Scientist: A lone tryptophan stands out on the helical surface of our target, the flagellar protein FliJ, and we have an 82-residue minibinder for that site.

The target sequence: MDKRLQKTKRLLKVQEQLHQIAEWKLASLQRQVAELQNTQHALIATLNDDQLLHGLFVEARSRRLQTLAAEEGRVKVAEAEQKKAALDHAMQVKRTERMVETLSVEYRRAVEKKDYLALLDSLATKTDASLP

The starting binder: SLIDDLLDALDDLEEATAKLKVSHEADIAASGSGGTPIQRVTAEAVSNAEDLIEDVRESIHENNKEDFLDLLRALVGMAASA

Backbone model:
Amino acid sequence: MDKRLQKTKRLLKVQEQLHQIAEWKLASLQRQVAELQNTQHALIATLNDDQLLHGLFVEARSRRLQTLAAEEGRVKVAEAEQKKAALDHAMQVKRTERMVETLSVEYRRAVEKKDYLALLDSLATKTDASLP
Amino acid sequence: SLIDDLLDALDDLEEATAKLKVSHEADIAASGSGGTPIQRVTAEAVSNAEDLIEDVRESIHENNKEDFLDLLRALVGMAASA
Repeated sequence: MDKRLQKTKRLLKVQEQLHQIAEWKLASLQRQVAELQNTQHALIATLNDDQLLHGLFVEARSRRLQTLAAEEGRVKVAEAEQKKAALDHAMQVKRTERMVETLSVEYRRAVEKKDYLALLDSLATKTDASLP
Repeated sequence: SLIDDLLDALDDLEEATAKLKVSHEADIAASGSGGTPIQRVTAEAVSNAEDLIEDVRESIHENNKEDFLDLLRALVGMAASA
């Protein structure tokens, strides 16, 4: 019982660390999406400026906008996958926390029962004969 | 069998841990030091996972009477998320 409780606590620690790493990766992907969106918005503003002097510059900026939109799409897919992974880690942490609590209660009760039986045995050991 | 399922889950976790270790070592090489909070937590997570895998494999070898059902479910879930 004690060995299983200790292994489960160590598993919980690992799961907590993996969840923390997954959350950091998710935050990084969310920042990448925001940066790509900001870059696109700034570029769109330059395409709407009536002071642009060359159709060539408009074409190059349009191709850049298409490239940025494609990259945003790829990063959003990665963000969605990472969000699922972070949620799975969080659920595993919650499940393992409940297992640790259950095992802790069971261990405590097993120790209490053993102590009670040892007390009864110590009170009874002064006689070799038992009735019936 | 439950023991075979646990061994498969340990293999999956070991593979996921190895991939994380390789990624971590690449990050350290690129940065020139291992001093960021993320890098420190990652190093600790790899070490803890490696120690846990070894200890559980030893426990299976030495003691077949432990109830592994809940631990097996958690290990399979962890490997699937890696």

How do they meet?

Colleague: Every structure and binding outcome we discuss is computed, not measured. The binder's second helix runs along the target from that tryptophan, W24, past I21 and Q17 to R10. Its third helix lies against target L11, V14, Q15 and L18 and reaches H89 and Q92.

Scientist: Take V41R/N48L, in the second helix. Binder V41 rests against target Q17, Q20, I21 and W24, and binder N48 hydrogen-bonds to Q17. Worth it?

Colleague: Probably not; binding is predicted to fall sharply, so the start remains the working design. No reliable arrangement of the pair emerges. A long, charged side chain may fit poorly beside I21 and W24, and leucine cannot keep the hydrogen bond, but the effects cannot be separated.

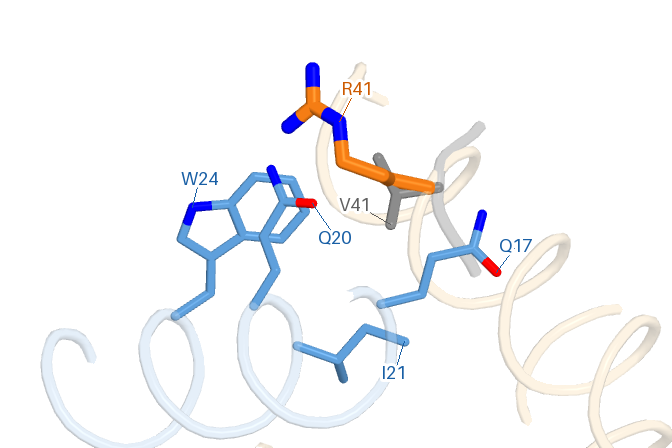
V41R, with the variant laid onto the earlier pose, shows the old side chain in gray, the new in orange, and target Q17, Q20, I21 and W24 in blue. These views use one predicted model apiece and draw its polar contacts as dashes; a bond that most other predictions lack is treated as absent in the text.

Scientist: Binder L2 and K19, in the first helix, have no consistent contact with the target. Might L2M/K19R make a weaker binder?

Colleague: Not weaker; it is predicted to be stronger, and becomes the working design. Neither new residue engages the target, but the pose shifts. Binder L52 gains target R10 and V14, and binder D55 settles against target K7, which loses its hydrogen bond to binder S59. The benefit looks indirect and could come from either mutation.

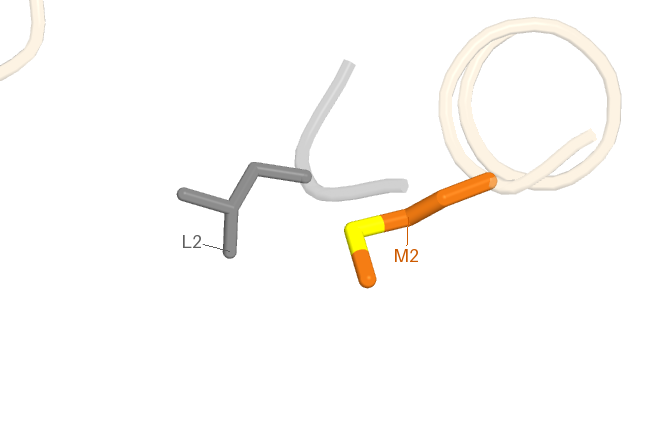
L2M, with the old binder laid onto the new pose and no target residue close enough to draw.

Scientist: Binder E58, late in the second helix, just grazes target K3. Does E58F make the binder stickier?

Colleague: No, much less sticky in the prediction. The phenylalanine finds no lasting partner, and the binder moves, giving up the contacts its L52 and D55 have just gained, although S59 recovers its hydrogen bond. An acid probably suits this positively charged end of the site better than an aromatic ring.

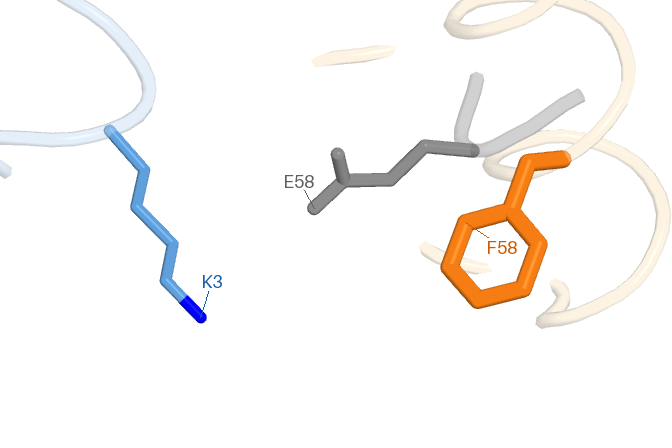
E58F, shown with target K3.

Scientist: Characterise the binding outcome of N48T, which changes only the binder asparagine that hydrogen-bonds to target Q17.

Colleague: Severely impaired binding is predicted. Threonine leans on target K13 and V14 instead of bonding to Q17, and binder L52 loses target L11. Threonine is polar too, but its hydroxyl sits closer to the backbone, so it may lack the reach.

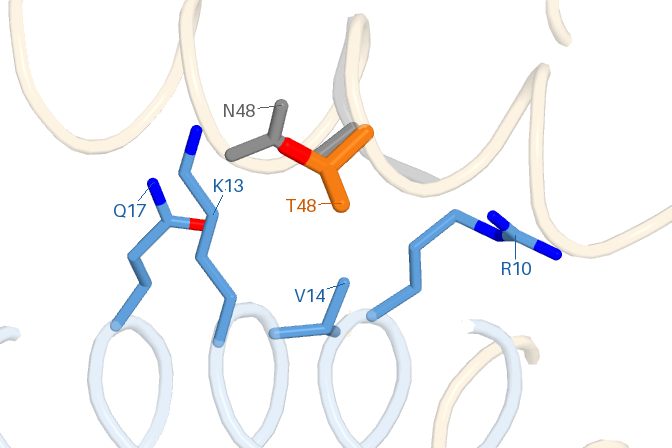
N48T among target R10, K13, V14 and Q17.

Scientist: Binder A80, near the end of the third helix, only brushes target K25. Does A80D favour binding or disfavour it?

Colleague: It strongly disfavours predicted binding. The binder no longer has a dependable placement, despite the lysine nearby. So slight a contact explains little, though aspartate is a poor helix former, especially near a helix's C-terminal end.

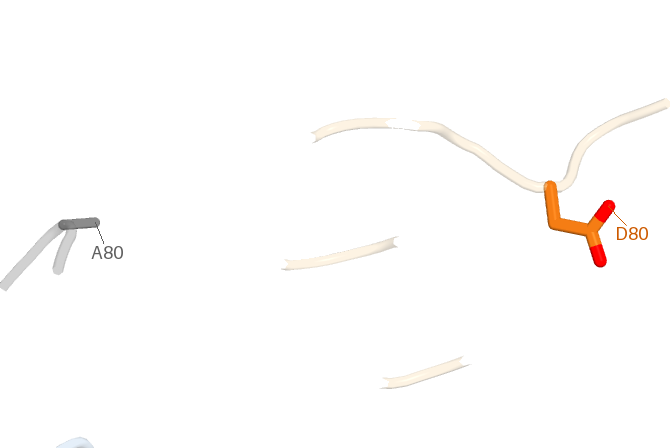
A80D laid onto the earlier pose, with no target residue near enough to draw.

Scientist: In the working design, binder E44 on the second helix makes glancing contact with target Q17. Is E44F worse at binding?

Colleague: Yes, it is predicted to be worse. Phenylalanine also only skims Q17, while binder N48 gains target K13 and binder R73 loses target Q92. The ring seems to replace a well-solvated charge without finding anywhere to bury itself.

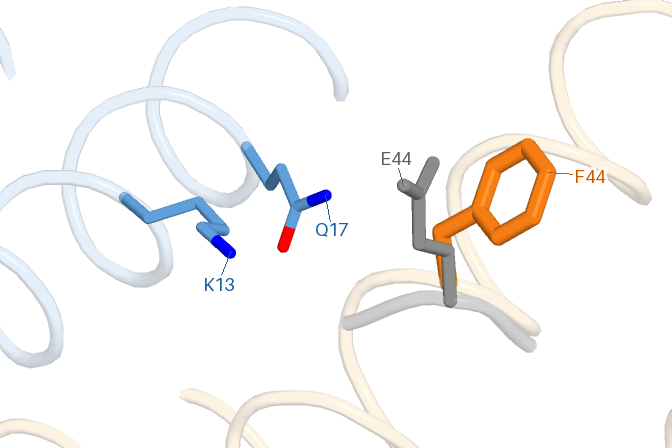
E44F with target K13 and Q17.

Scientist: I'm thinking about A45D. Binder A45 sits against target Q17 from the middle of the second helix. Worth it?

Colleague: Probably not; a large drop in binding is predicted. No convincing complex forms. Alanine likely lets the helices approach closely, leaving too little room or water for a carboxylate.

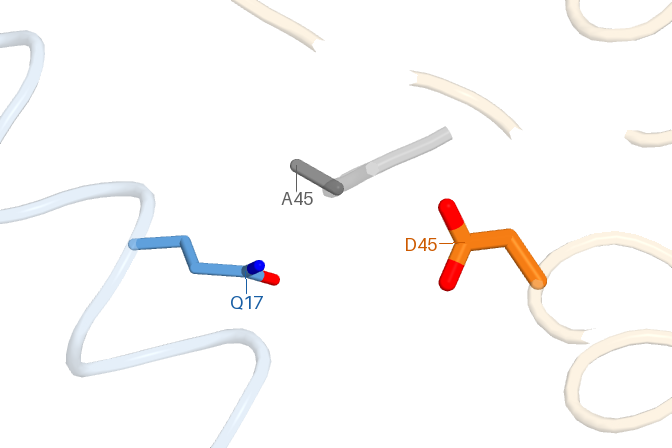
A45D laid onto the earlier pose, beside target Q17.

Scientist: Back to binder A80 and its faint contact with target K25. Could you tell me whether A80W weakens the binder?

Colleague: Not weaker, just about equivalent in the prediction, so alanine stays. Tryptophan makes no persistent contact, though binder L71 picks up target K7. Since bulk is tolerated, aspartate's problem is more plausibly charge or helix stability than size.

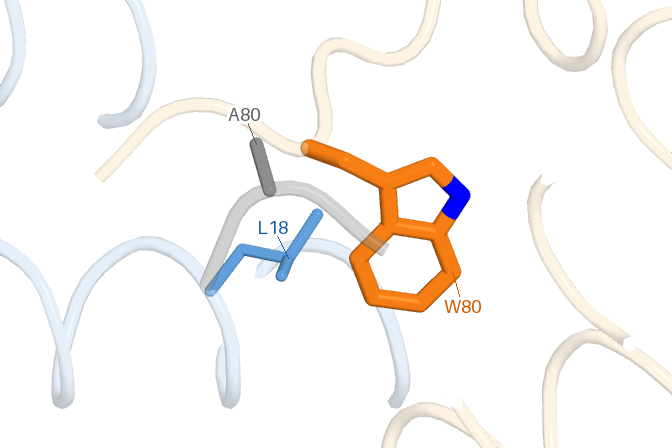
A80W with target L18.

Scientist: Binder G77, in the third helix, lightly touches target L18. Does G77I make it stickier?

Colleague: No, it is expected to be far less sticky. Isoleucine gains no stable contact, and the pose changes. Binder S59 bonds to target K7 again, but binder L52 leaves target V14, and the salt bridges from binder E66 to target R95 and binder D67 to target R4 disappear. A branched side chain may stop this helix from lying close.

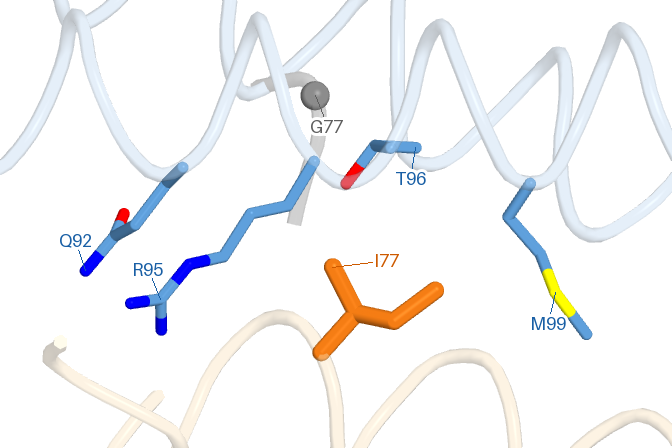
G77I, with the old binder laid onto the new pose, near target Q92, R95, T96 and M99.

Scientist: How would you characterise V41L? That binder valine contacts target Q17, Q20, I21 and W24.

Colleague: Improved binding, as computed, and the mutation joins the working design. Leucine keeps Q17, Q20 and I21 but gives up W24, so added contacts are not the explanation. It may fit that surface more comfortably, and it generally favours helices more than valine does.

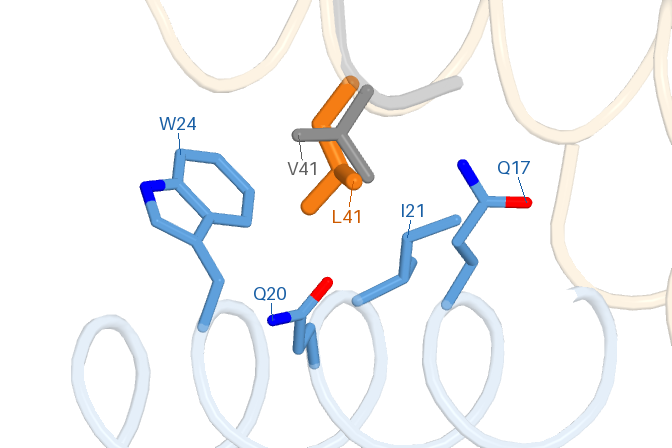
V41L with target Q17, Q20, I21 and W24.

Scientist: Binder D67, early in the third helix, now lies against target K7 and forms a salt bridge with it. Does D67Q favour binding or disfavour it?

Colleague: It disfavours it heavily, by prediction. The binder has no well-defined position. Glutamine is polar but neutral, which suggests that negative charge matters here, although its extra length could also contribute.

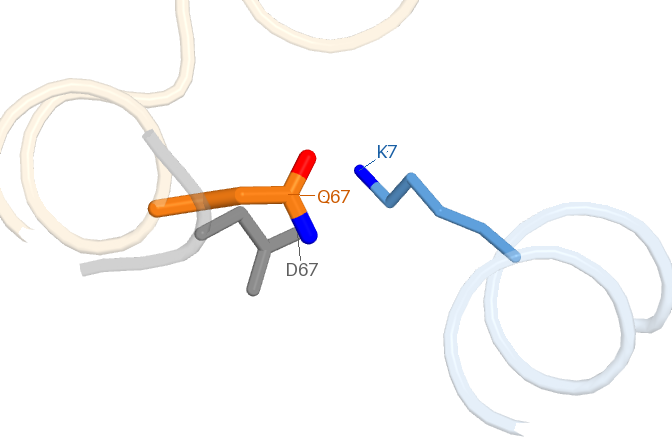
D67Q laid onto the earlier pose, beside target K7.

Scientist: The binder's H24, in the first helix, has no regular target partner. Is H24N worse at binding than the working design?

Colleague: No, it is predicted to be better, and is carried forward. Asparagine has no regular partner either, but the pose adjusts. Binder D67 moves from target K7 to M99, while K7 gains a salt bridge with binder D55 and packing from binder F68. Binder L52 loses target V14. The effect appears indirect, and D67's bridge to K7 is evidently dispensable in this pose.

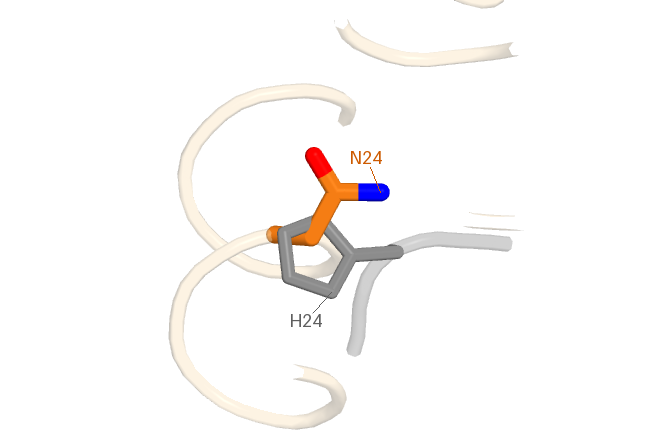
H24N, with no target residue within drawing distance.

Scientist: Consider L71F/M78S, in the third helix. Binder L71 nestles among target L11, R95, T96 and M99, and binder M78 among target Q15, L18, H89 and Q92. Worth it?

Colleague: Probably not; binding is predicted to fall steeply. The binder is displaced, with F71 merely grazing target E106 and S78 target K113. Both original residues span two helical stretches of the target. Phenylalanine may crowd that seam and serine underfill it, but neither is tested alone.

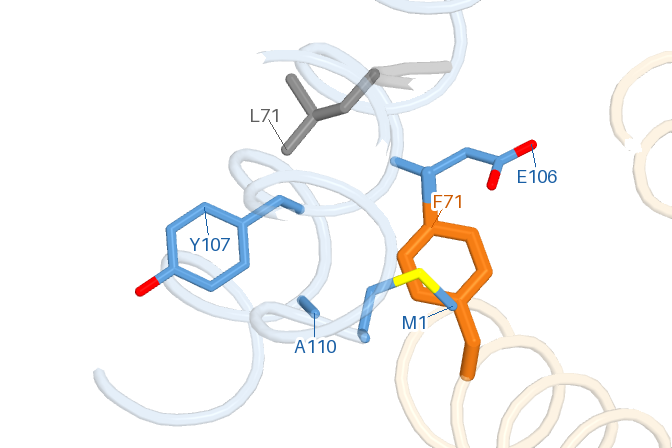
L71F, with the old binder laid onto the new pose, near target M1, E106, Y107 and A110.

Scientist: Binder L52, in the second helix, presses on target R10 and L11, while binder A79, in the third, skims target L18. I wonder whether L52Q/A79G makes a weaker binder.

Colleague: Yes, a much weaker one is predicted. No trustworthy pose results. Glutamine puts a polar group against nonpolar L11, and glycine can loosen a helix; either or both could be responsible.

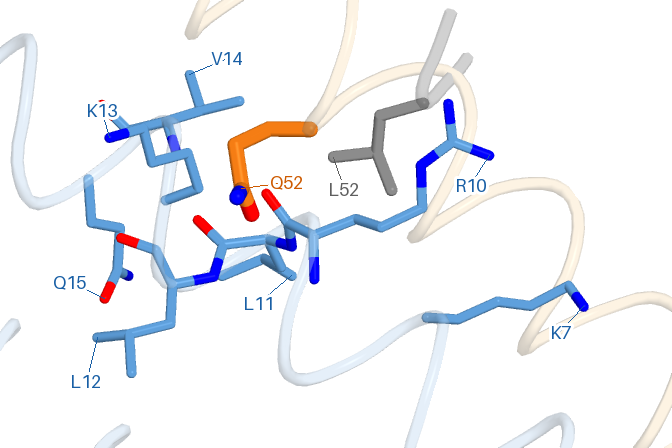
L52Q laid onto the earlier pose, with target residues including K7, R10, L11 and V14.

Scientist: Binder E62, in a loop, forms a salt bridge with target K3, and binder F68, in the third helix, covers target K7 and L11. Is E62D/F68I stickier?

Colleague: No, far less sticky as modelled. Neither replacement holds a contact. Binder D55 also loses its packing and salt bridge with K7, and binder L71 loses target R95. Both new side chains are shorter and may fail to reach, though their shares of the loss are unknown.

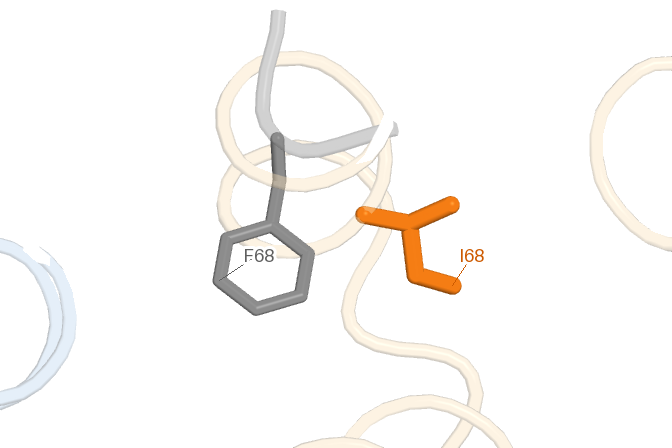
F68I, with the old binder laid onto the new pose and no target residue close enough to show.

Scientist: Characterise N48D, again at the binder asparagine that bonds to target Q17.

Colleague: Essentially unchanged predicted binding, so N48 stays. Aspartate keeps the Q17 hydrogen bond and adds packing and a salt bridge with target K13. Set beside threonine, this suggests that reaching Q17 is what counts. An exposed salt bridge may only repay the cost of shedding water.

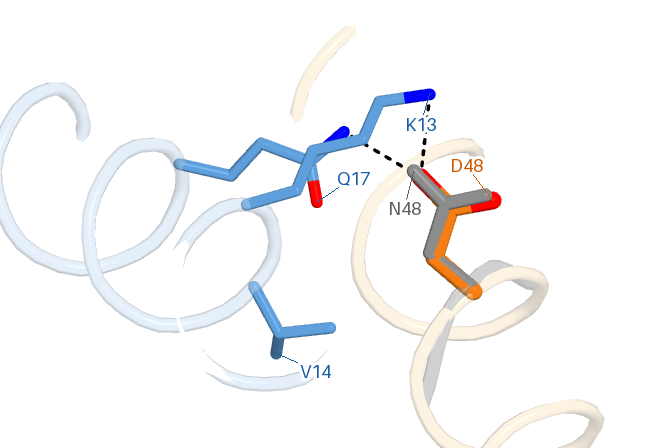
N48D with target K13, V14 and Q17.

Scientist: Binder A79 has only that marginal contact with target L18. Does A79M favour binding or disfavour it?

Colleague: Neither, it seems from the prediction, and alanine is retained. Methionine does rest on L18, and binder K65 gains contact with target R4. Restraining a flexible side chain may offset the extra packing.

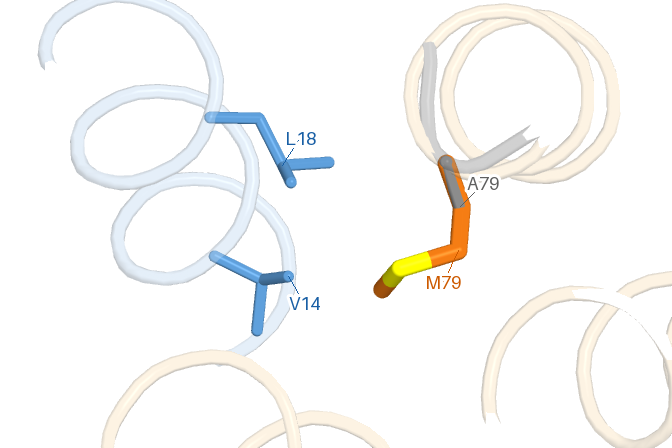
A79M with target V14 and L18.

Scientist: Which design is best overall?

Colleague: The one carrying L2M/K19R/H24N/V41L. It is predicted to bind far better than the start, with a confidently modelled interface.

Its sequence: SMIDDLLDALDDLEEATARLKVSNEADIAASGSGGTPIQRLTAEAVSNAEDLIEDVRESIHENNKEDFLDLLRALVGMAASA

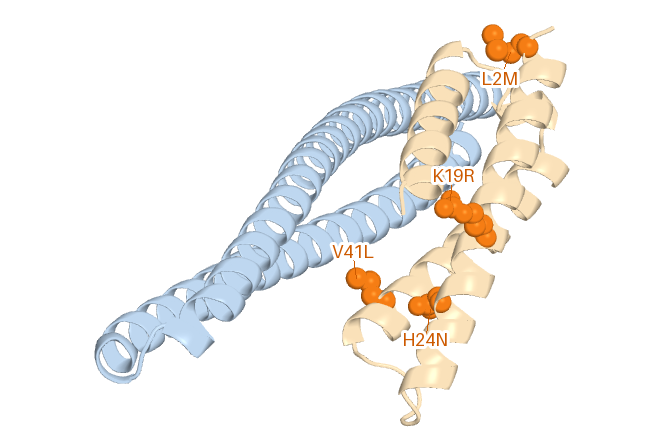
The whole final complex, with the target pale blue, the binder pale orange and side chains that differ from the start as orange spheres.

Scientist: So what does this target want from a binder?

Colleague: The predictions favour two helices presenting a nonpolar strip. Binder I38 meets target I21 and W24, leucine is preferred to valine at binder position 41, and binder L52, F68, L71, L72 and L75 gather around target L11. Binder L71 and M78 bridge the target's helical stretches, though the evidence for keeping L52, F68, L71 and M78 comes from paired mutations.

They also favour asparagine or aspartate at binder position 48 to bond with target Q17, and acids toward the basic end of the site: binder D55 for target K7 and R10, binder E62 for target K3, and binder E58 and D67 left in place. The binder's first helix deserves attention too, since mutations there can improve predicted binding without touching the target.

What they disfavour is aspartate at binder position 45 or 80, a bulky branch at 77, and aromatic rings replacing the glutamates at 44 and 58. An added contact alone does not guarantee stronger predicted binding.